# Substitutions in a nanobody directed at a DUF2442 domain-containing protein

The target was a bacterial DUF2442 domain-containing protein, possibly a single domain of it.

Target sequence: MQTTKPLTATGIRTSPAGLTIELENRAISIAWDSCSPRLIGATPEQRCEAALSPGGYGIHWPLLDEDLSIAWLAKQAAIN

Starting nanobody sequence: QVQLVETGGGLVQPGGSLRLSCTASGFTVEDSFMNWVRQAPGKGLEWLSLIIGDDGYTSYADSVKGRFTISRDNAKNTLYLQMNSLQPDDTAVYFCARSLFFDDGSKEAIYDHWGQGTQVTVSS

Folding the sequences together gives this model.
Amino acid sequence: MQTTKPLTATGIRTSPAGLTIELENRAISIAWDSCSPRLIGATPEQRCEAALSPGGYGIHWPLLDEDLSIAWLAKQAAIN
Amino acid sequence: QVQLVETGGGLVQPGGSLRLSCTASGFTVEDSFMNWVRQAPGKGLEWLSLIIGDDGYTSYADSVKGRFTISRDNAKNTLYLQMNSLQPDDTAVYFCARSLFFDDGSKEAIYDHWGQGTQVTVSS
């Protein structure tokens, strides 16, 4: 019996403050300053055009040609 | 240059109320993850509350939920903490802080800038 679930997103939201990743029982919010250099320098329109991958493991920003993994995003701030 | 300045601390009797303010410069509180954190004498840091983004999402530690209210005035670039029903164990230095990350399941955050703190003392 599996006692934990893999980290996958069920949804994403963007705002001027950052990216919110919705998980099964909680949400994680990440400031744009903690994302990639392409996202730090991006316009609100470029940041807001984001798509969650089919399995919920990654996010693609078509206007920036940027891909970031959900696991990486959730983990990088904890190493800070 | 990023700067956070807390004001509004002081001495209050048990059961009393106090409102703290935190004025930010060098960045916009509306576009940021803003937090209140306290440190009681001889103890570690205790996260209290956070407000994020233009929709005003808020979160609170269980120890203050229902008694403390975080808010902001975006025109004044100022963060507030309304503290009601204060008790002696709320005595602490209260800091506002900007964070880069928040997990609302664990209430964990990573902070990049802090104010100097303001003393709140709850005593008869």
């Amino acid at each position: 019996m599996q006692t934990t679930k893999p980290l996958t997103a069920t949804g994403i939201r963007t705002s001027p403050a950052g990216l919110t990743i919705e998980l099964e029982n909680r949400a994680i919010s990440i400031a744009w300053d903690s994302c990639s250099p392409r996202l730090i320098g991006a316009t609100p329109e470029q940041r807001c055009e984001a798509a969650l991958s089919p399995g919920g493991y990654g996010i693609h920003w078509p206007l920036l040609d940027e891909d970031l993994s959900i696991a990486w995003l959730a983990k990088q701030a904890a190493i800070n | 240059q990023v700067q956070l300045v807390e004001t509004g601390g002081g001495l209050v009797q048990p059961g009393g109320s106090l409102r703290l303010s935190c004025t930010a410069s060098g960045f916009t509180v509306e576009d940021s993850f803003m937090n209140w954190v306290r440190q009681a004498p001889g103890k570690g840091l205790e996260w209290l509350s956070l407000i994020i983004g233009d929709d005003g999402y808020t979160s609170y530690a269980d120890s203050v939920k229902g008694r403390f209210t975080i808010s902001r005035d975006n025109a004044k670039n100022t963060l507030y903490l309304q503290m009601n029903s204060l008790q002696p164990d709320d005595t602490a230095v209260y800091f506002c802080a900007r964070s880069l990350f928040f997990d609302d399941g664990s209430k964990e955050a990573i902070y990049d800038h802090w104010g100097q703190g303001t003393q709140v003392t709850v005593s008869s």

All structures and binding outcomes described here were computed, not measured.

## CDR3 at the target's Ser34 and Arg26

The first step made the substitution L100N in the binder's CDR3 (numbering is sequential along each chain, not by an antibody scheme). Leu100 had rested against the target's Ala31 and shared a backbone hydrogen bond with it. Against the target, L100N made for a better predicted binder, and it was carried forward.

Asn100 kept the backbone bond and now lay against the target's helical Ser34, forming a hydrogen bond there too. An amide probably suited the neighboring serine better than leucine, whose side chain cannot form hydrogen bonds.

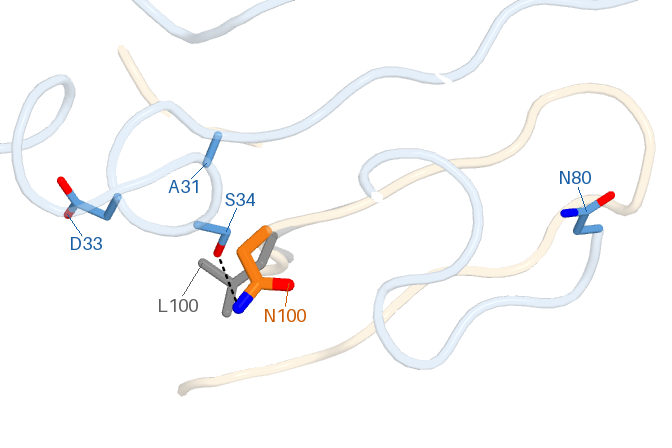
L100N beside the target's Ala31 and Ser34, with the old side chain in gray, the new one in orange and target residues in blue. Dashes in these pictures mark polar contacts in a single prediction; some don't hold up in repeat predictions, and the text doesn't count them.

Step 2 combined S32N in CDR1 with D103F in CDR3. Ser32 had only grazed the target's Ala17, whereas Asp103 had formed a salt bridge with the target's Arg26 and leaned on its Ile28. Predicted affinity for the pair was severely compromised, and neither substitution was kept.

The variant could not be placed reliably on the target, so its contacts were unknown. Loss of the charge pairing was a plausible cause, although S32N may have contributed.

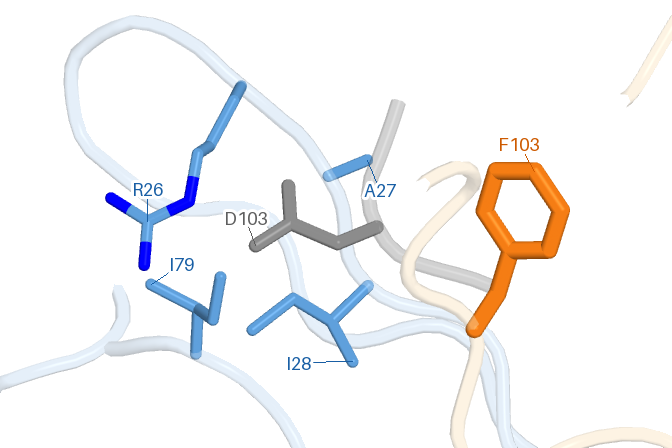
D103F overlaid on the earlier design's pose, near the target's Arg26, Ala27 and Ile28.

## CDR1 and CDR2 at the target's Pro16, and CDR3 at its Ile28

Step 3 introduced D31F in CDR1 and D54Y in CDR2. Asp31 had brushed the target's loop residues Pro16 and Ala17, and Asp54 had sat against the same proline. Relative to the best design so far, modeled binding improved, and both substitutions were retained.

Phe31 packed against the target's Pro16, while Tyr54 covered both Pro16 and Ser15. Aromatic rings generally fit a proline's nonpolar face better than carboxylates do, which may explain the gain, but the step did not separate the two contributions.

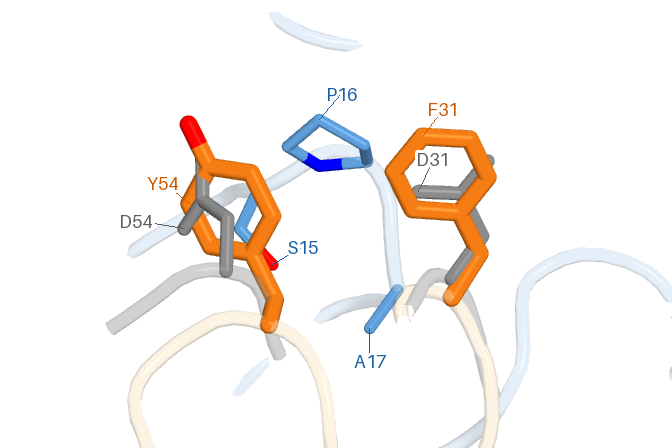
D54Y and D31F around the target's Ser15, Pro16 and Ala17.

Step 4 tested F101L in CDR3. Phe101 had spanned the target's strand residues Ile28 and Ile30 and a helical stretch bearing Ala74, Gln76 and Ala77. With F101L, computed binding came out far weaker than for the best design so far, so Phe101 stayed.

Leu101 reached all the same target residues except Ala74. That small difference hardly explained so large a drop, though a broad, flat ring may have filled the space between strand and helix more fully.

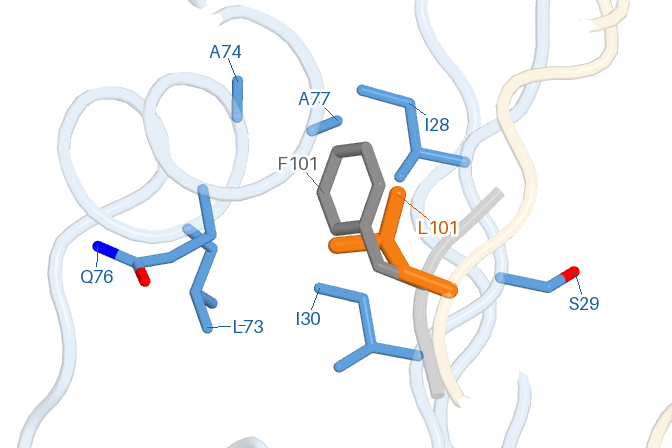
F101L among the target's Ile28, Ile30, Ala74, Gln76 and Ala77.

Step 5 made F31M, replacing the binder's ring that lay on the target's Pro16. When F31M was introduced, the predicted complex was about as tight as before, and Phe31 remained in place.

Met31 also lay on the proline, suggesting that a sizable nonpolar side chain could serve without being aromatic. Elsewhere, the binder's Asp103 and Ile110 stopped packing against the target's Arg26 and Gln76, respectively, at no evident net cost.

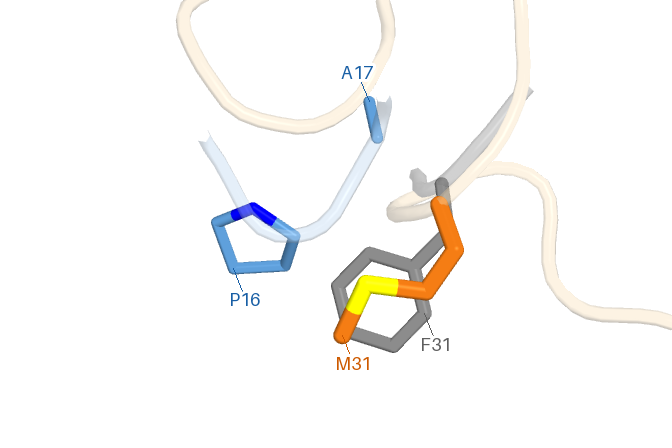
F31M next to the target's Pro16 and Ala17.

Step 6 altered the same contact between the binder's Phe31 and the target's Pro16. What was modeled in this case was F31S, and it appeared to impair binding, so it was set aside.

Ser31 made only glancing contact with the target's Pro16 and Ala17, much as the original aspartate had. Unlike methionine, serine was probably too short and polar to cover the proline.

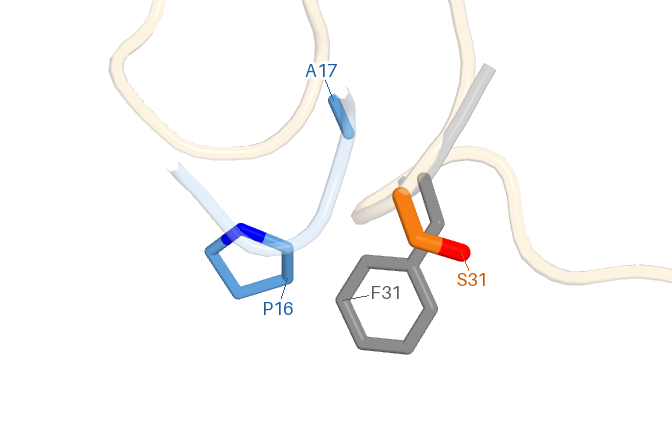
F31S next to the target's Pro16 and Ala17.

## The target's strand from Ile28 to Ile30

Step 7 paired I52F in CDR2 with F101R in CDR3. Ile52 had lightly touched the target's Ala17 and Ser29, while Phe101 had bridged its strand isoleucines and the helix around Ala77. Against the target, the pair made for a far worse predicted binder and was discarded.

No dependable model of the complex emerged. A charged arginine may have been unsuited to the largely nonpolar patch, or the bulkier Phe52 may have crowded the interface.

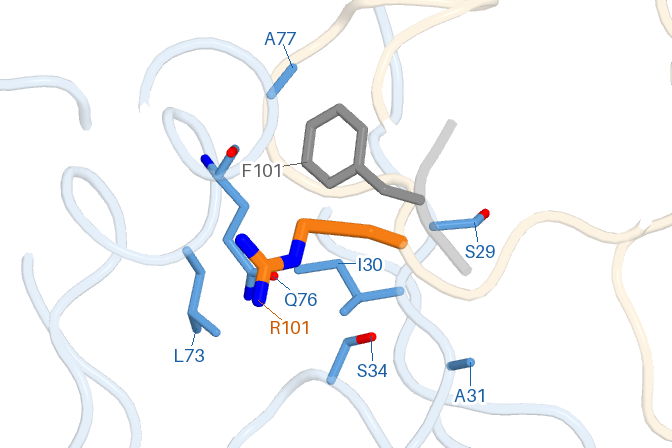
F101R overlaid on the earlier design's pose, near the target's Ile30, Leu73, Gln76 and Ala77.

Step 8 brought together F33M in CDR1 and F101Y in CDR3. Phe33 had contacted the target's Ala17, Ser29, Ile30 and Ala31, and Phe101 its Ile28, Ile30, Ala74, Gln76 and Ala77. Predicted affinity for this combination was improved, and it became the best design so far.

Met33 packed against the target's Ser29 and Ile30, and Tyr101 against its Ile28 and Ala77, while the binder's Ile110 lost its packing against the target's Gln76. These narrower contacts did not explain the gain. A flexible methionine may have helped the aromatic residue at position 101 settle, but neither substitution could be credited alone.

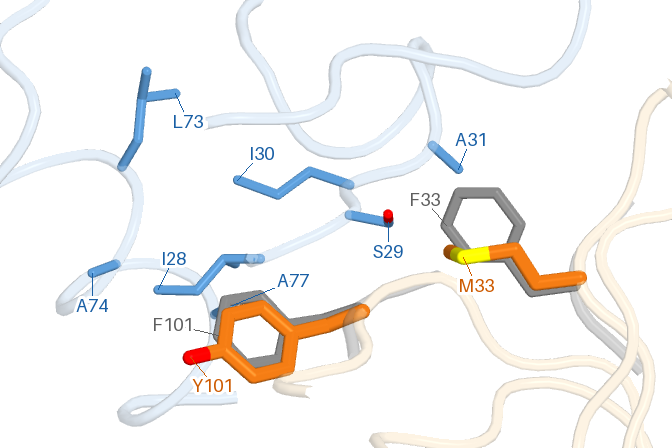
F101Y and F33M with the target's Ile28, Ser29, Ile30 and Ala77.

## The patches around the target's Pro16 and Ser34

Step 9 restored two starting residues through F31D and N100L. Phe31 had covered the target's Pro16, and Asn100 had hydrogen-bonded to its Ser34 and to the backbone of its Ala31. Relative to the best design so far, computed binding deteriorated sharply, and the pair was not adopted.

Asp31 merely skimmed the target's Pro16 and Ala17. Leu100 kept the backbone bond and rested on the target's Ala31, but gave up Ser34. The drop probably reflected losing both nonpolar packing and a hydrogen bond.

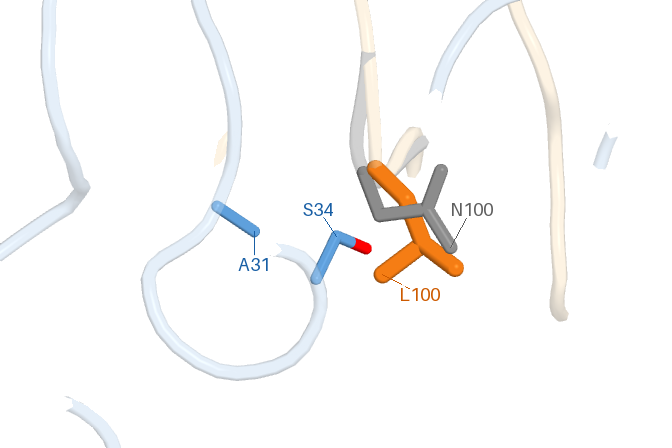
N100L beside the target's Ala31 and Ser34.

Step 10 applied F31I and Y54M to the two binder rings on the target's Pro16, of which Tyr54 had also reached Ser15. With these substitutions, predicted binding came out weaker than for the best design so far, and both rings were kept.

Ile31 and Met54 each still met the proline, but the contact with the target's Ser15 disappeared. Either that loss or a poorer fit of the branched isoleucine could have been responsible.

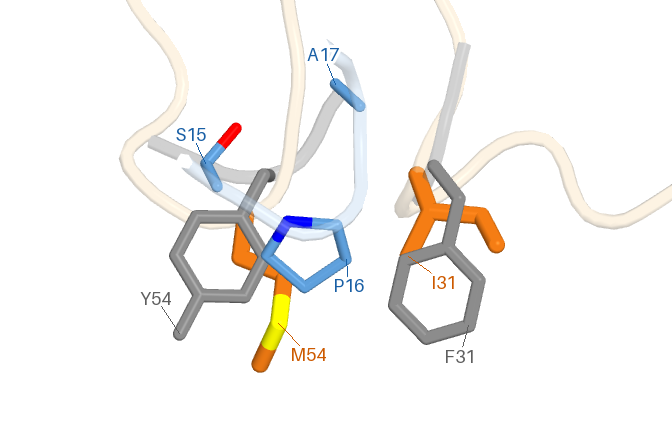
Y54M and F31I around the target's Ser15, Pro16 and Ala17.

## CDR3 along the target's Arg26 to Ser34, and the Pro16 patch

Step 11 combined D103N and D104F in CDR3. Asp103 had paired with the target's Arg26 and touched its Ile28. Asp104 had lain against the target's Arg26 and Ala27, bonding to the Ala27 backbone through both its own backbone and its side chain. When the pair was introduced, the predicted complex was much weaker, and both aspartates stayed.

The variant's position on the target was too uncertain to assign contacts. Removing both negative charges near the arginine, along with a side-chain hydrogen bond, probably loosened this part of CDR3.

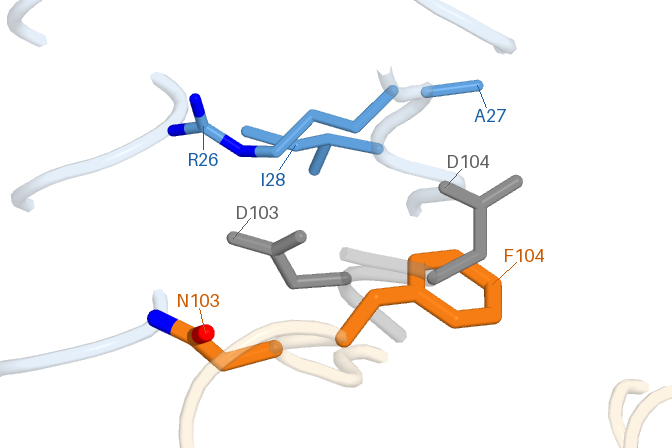
D104F and D103N overlaid on the earlier design's pose, near the target's Arg26, Ala27 and Ile28.

Step 12 made F31D and Y101F. Phe31 had rested on the target's Pro16, and Tyr101 on its Ile28 and Ala77. As modeled, the pair appeared to impair binding greatly, and it was dropped.

Asp31 still packed against the target's Pro16, Phe101 added its Ile30, and the binder's Asp55 gained a salt bridge with the target's Arg13. The contacts therefore did not account for the result. Placing a charge against the proline may have been costly, as may removing the tyrosine hydroxyl.

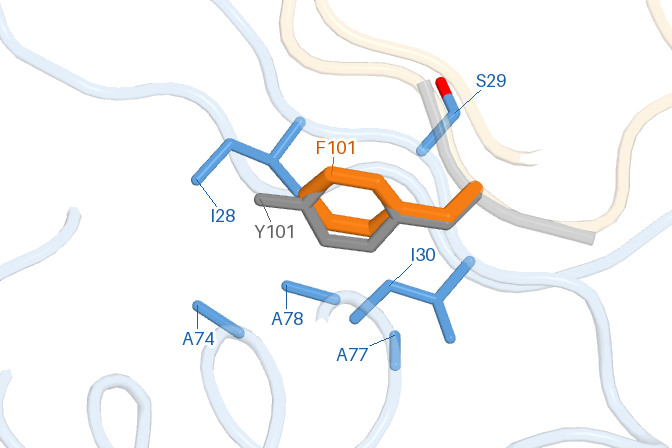
Y101F among the target's Ile28, Ile30, Ala74 and Ala77.

Step 13 joined Y54M with N100F. Tyr54 had covered the target's Ser15 and Pro16, while Asn100 had bonded to its Ala31 and Ser34. Against the target, these substitutions made for a much worse predicted binder, and neither was carried forward.

Met54 reached only the proline. Phe100 held the backbone bond to the target's Ala31 but packed against its Asn80 instead of Ser34. Losing both serine contacts was a likely cause, with each one's share unresolved.

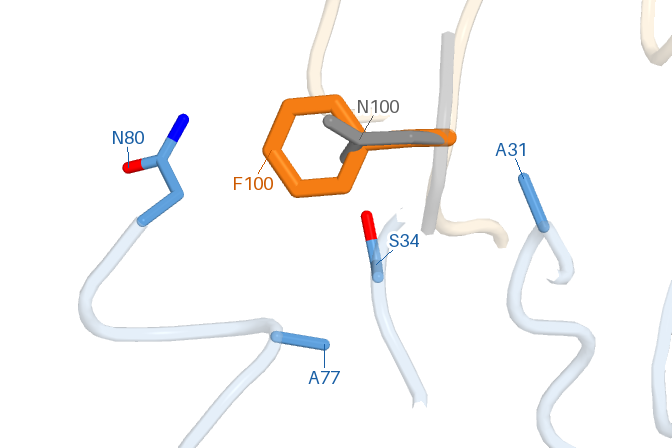
N100F with the target's Ala31, Ser34, Ala77 and Asn80.

Step 14 tested N100L alone, replacing the asparagine that had bonded to the target's Ala31 and Ser34. Predicted affinity for N100L was compromised, so Asn100 remained.

Leu100 preserved the backbone bond and lay on the target's Ala31, without engaging Ser34. This mirrored the first step and supported a role for the side-chain hydrogen bond. The drop was smaller than in step 9, implying that F31D had added a penalty of its own there.

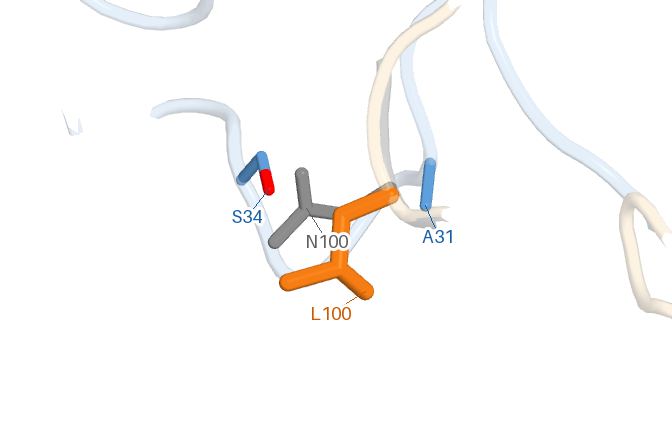
N100L beside the target's Ala31 and Ser34.

Step 15 introduced D104W, where the binder's aspartate had touched the target's Arg26 and hydrogen-bonded to the backbone of its Ala27. Relative to the best design so far, modeled binding deteriorated steeply, and Asp104 was retained.

No trustworthy arrangement of the complex was obtained. As a single substitution, this step showed that position 104 was sensitive in itself. A bulky indole probably could not reproduce the close polar fit of aspartate at the strand's edge.

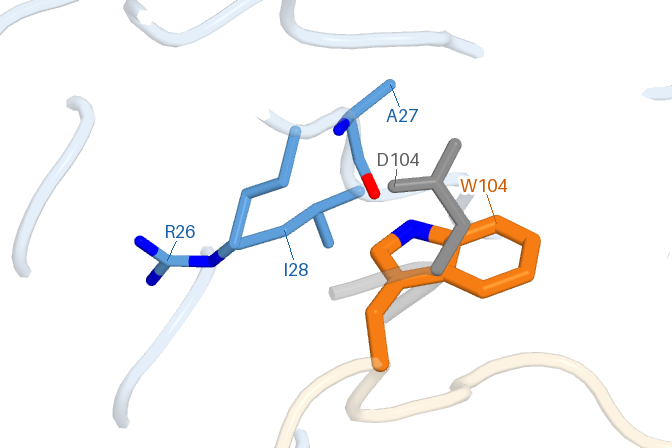
D104W overlaid on the earlier design's pose, near the target's Arg26, Ala27 and Ile28.

Step 16 paired F102I with D103L. Phe102 had shared a backbone hydrogen bond with the target's Ser29, and Asp103 had engaged its Arg26 and Ile28. With this pair, computed binding came out far weaker than for the best design so far, which stood unchanged.

The new contacts could not be established with confidence. Isoleucine can in principle make the same backbone bond, so the lost salt bridge was the simpler explanation, although the Phe102 ring may also have supported the loop's shape.

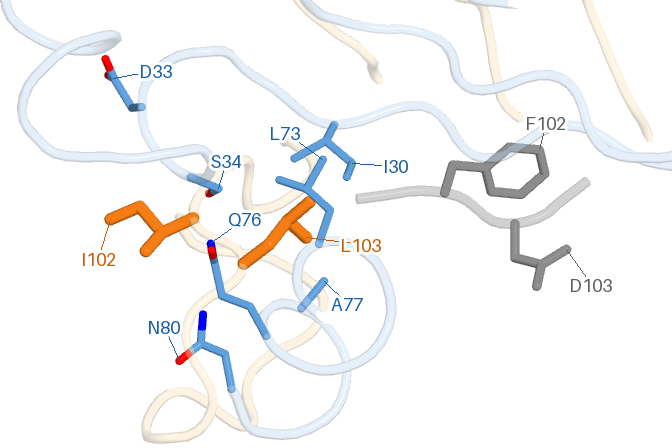
D103L and F102I overlaid on the earlier design's pose, with the target's Ile30, Ser34, Gln76 and Ala77.

Step 17 combined Y54F and D103P. Tyr54 had lain across the target's Ser15 and Pro16, while Asp103 had paired with its Arg26 and rested on its Ile28. When both were introduced, the predicted complex was much weaker, and neither was kept.

This variant had no reliable placement either. Y54F removed only a hydroxyl, whereas proline removed a charge and constrained the backbone between two residues bonded to the target's strand. D103P was thus the likelier cause, though it was not isolated.

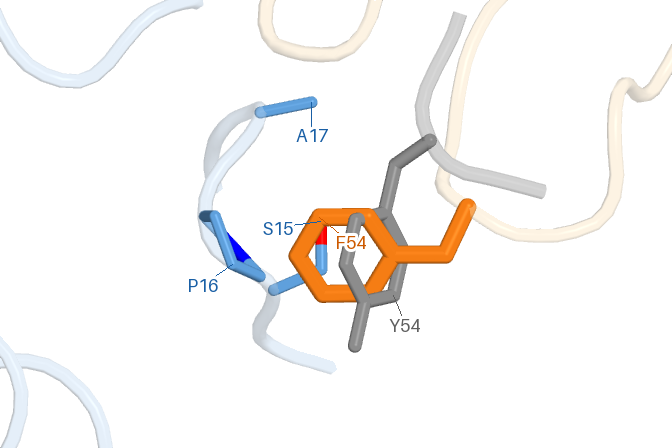
Y54F overlaid on the earlier design's pose, near the target's Ser15, Pro16 and Ala17.

## The whole interface

The best design overall came from step 8 and carried D31F, F33M, D54Y, L100N and F101Y. It was predicted to bind far better than the starting nanobody, and its interface was modeled with moderate confidence.

Final nanobody sequence: QVQLVETGGGLVQPGGSLRLSCTASGFTVEFSMMNWVRQAPGKGLEWLSLIIGYDGYTSYADSVKGRFTISRDNAKNTLYLQMNSLQPDDTAVYFCARSNYFDDGSKEAIYDHWGQGTQVTVSS

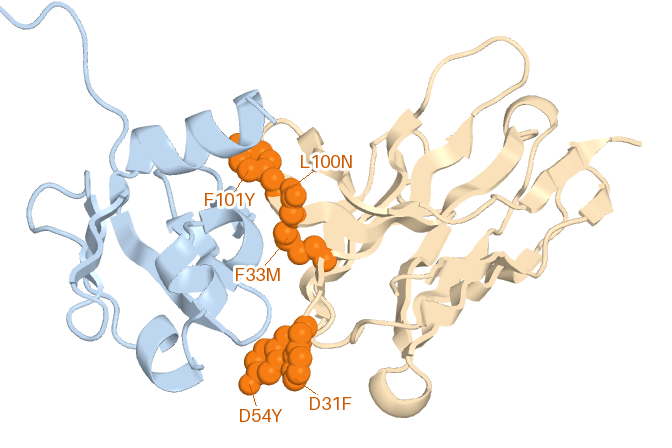
The whole final complex, with the target in pale blue, the binder in pale orange and the side chains that differ from the start as orange spheres.

The predictions favored a CDR3 that ran along the target's strand, with binder positions 100, 102 and 104 making backbone hydrogen bonds to the target's Ala31, Ser29 and Ala27. They preferred asparagine at 100 to bond with the target's Ser34, and aspartates at 103 and 104 beside its Arg26 and Ala27. Position 101 did best with an aromatic ring between the target's Ile28 and Ala77, particularly tyrosine accompanied by methionine at binder position 33. The binder's Ile110, which was never varied, added packing against the target's Ala77 and Ala78. Around the target's Pro16, the predictions favored a large nonpolar residue at binder position 31, phenylalanine or methionine, together with tyrosine at 54.

In the binder, the predictions disfavored small polar or acidic residues at 31, leucine at 100 or 101, and a bulky aromatic residue at 104. Every variant lacking Asp103 also fared far worse, although each carried a second substitution. Overall, they favored covering the target's proline and isoleucines with nonpolar surface while preserving polar partners for its Arg26, its Ser34 and the edge of its strand.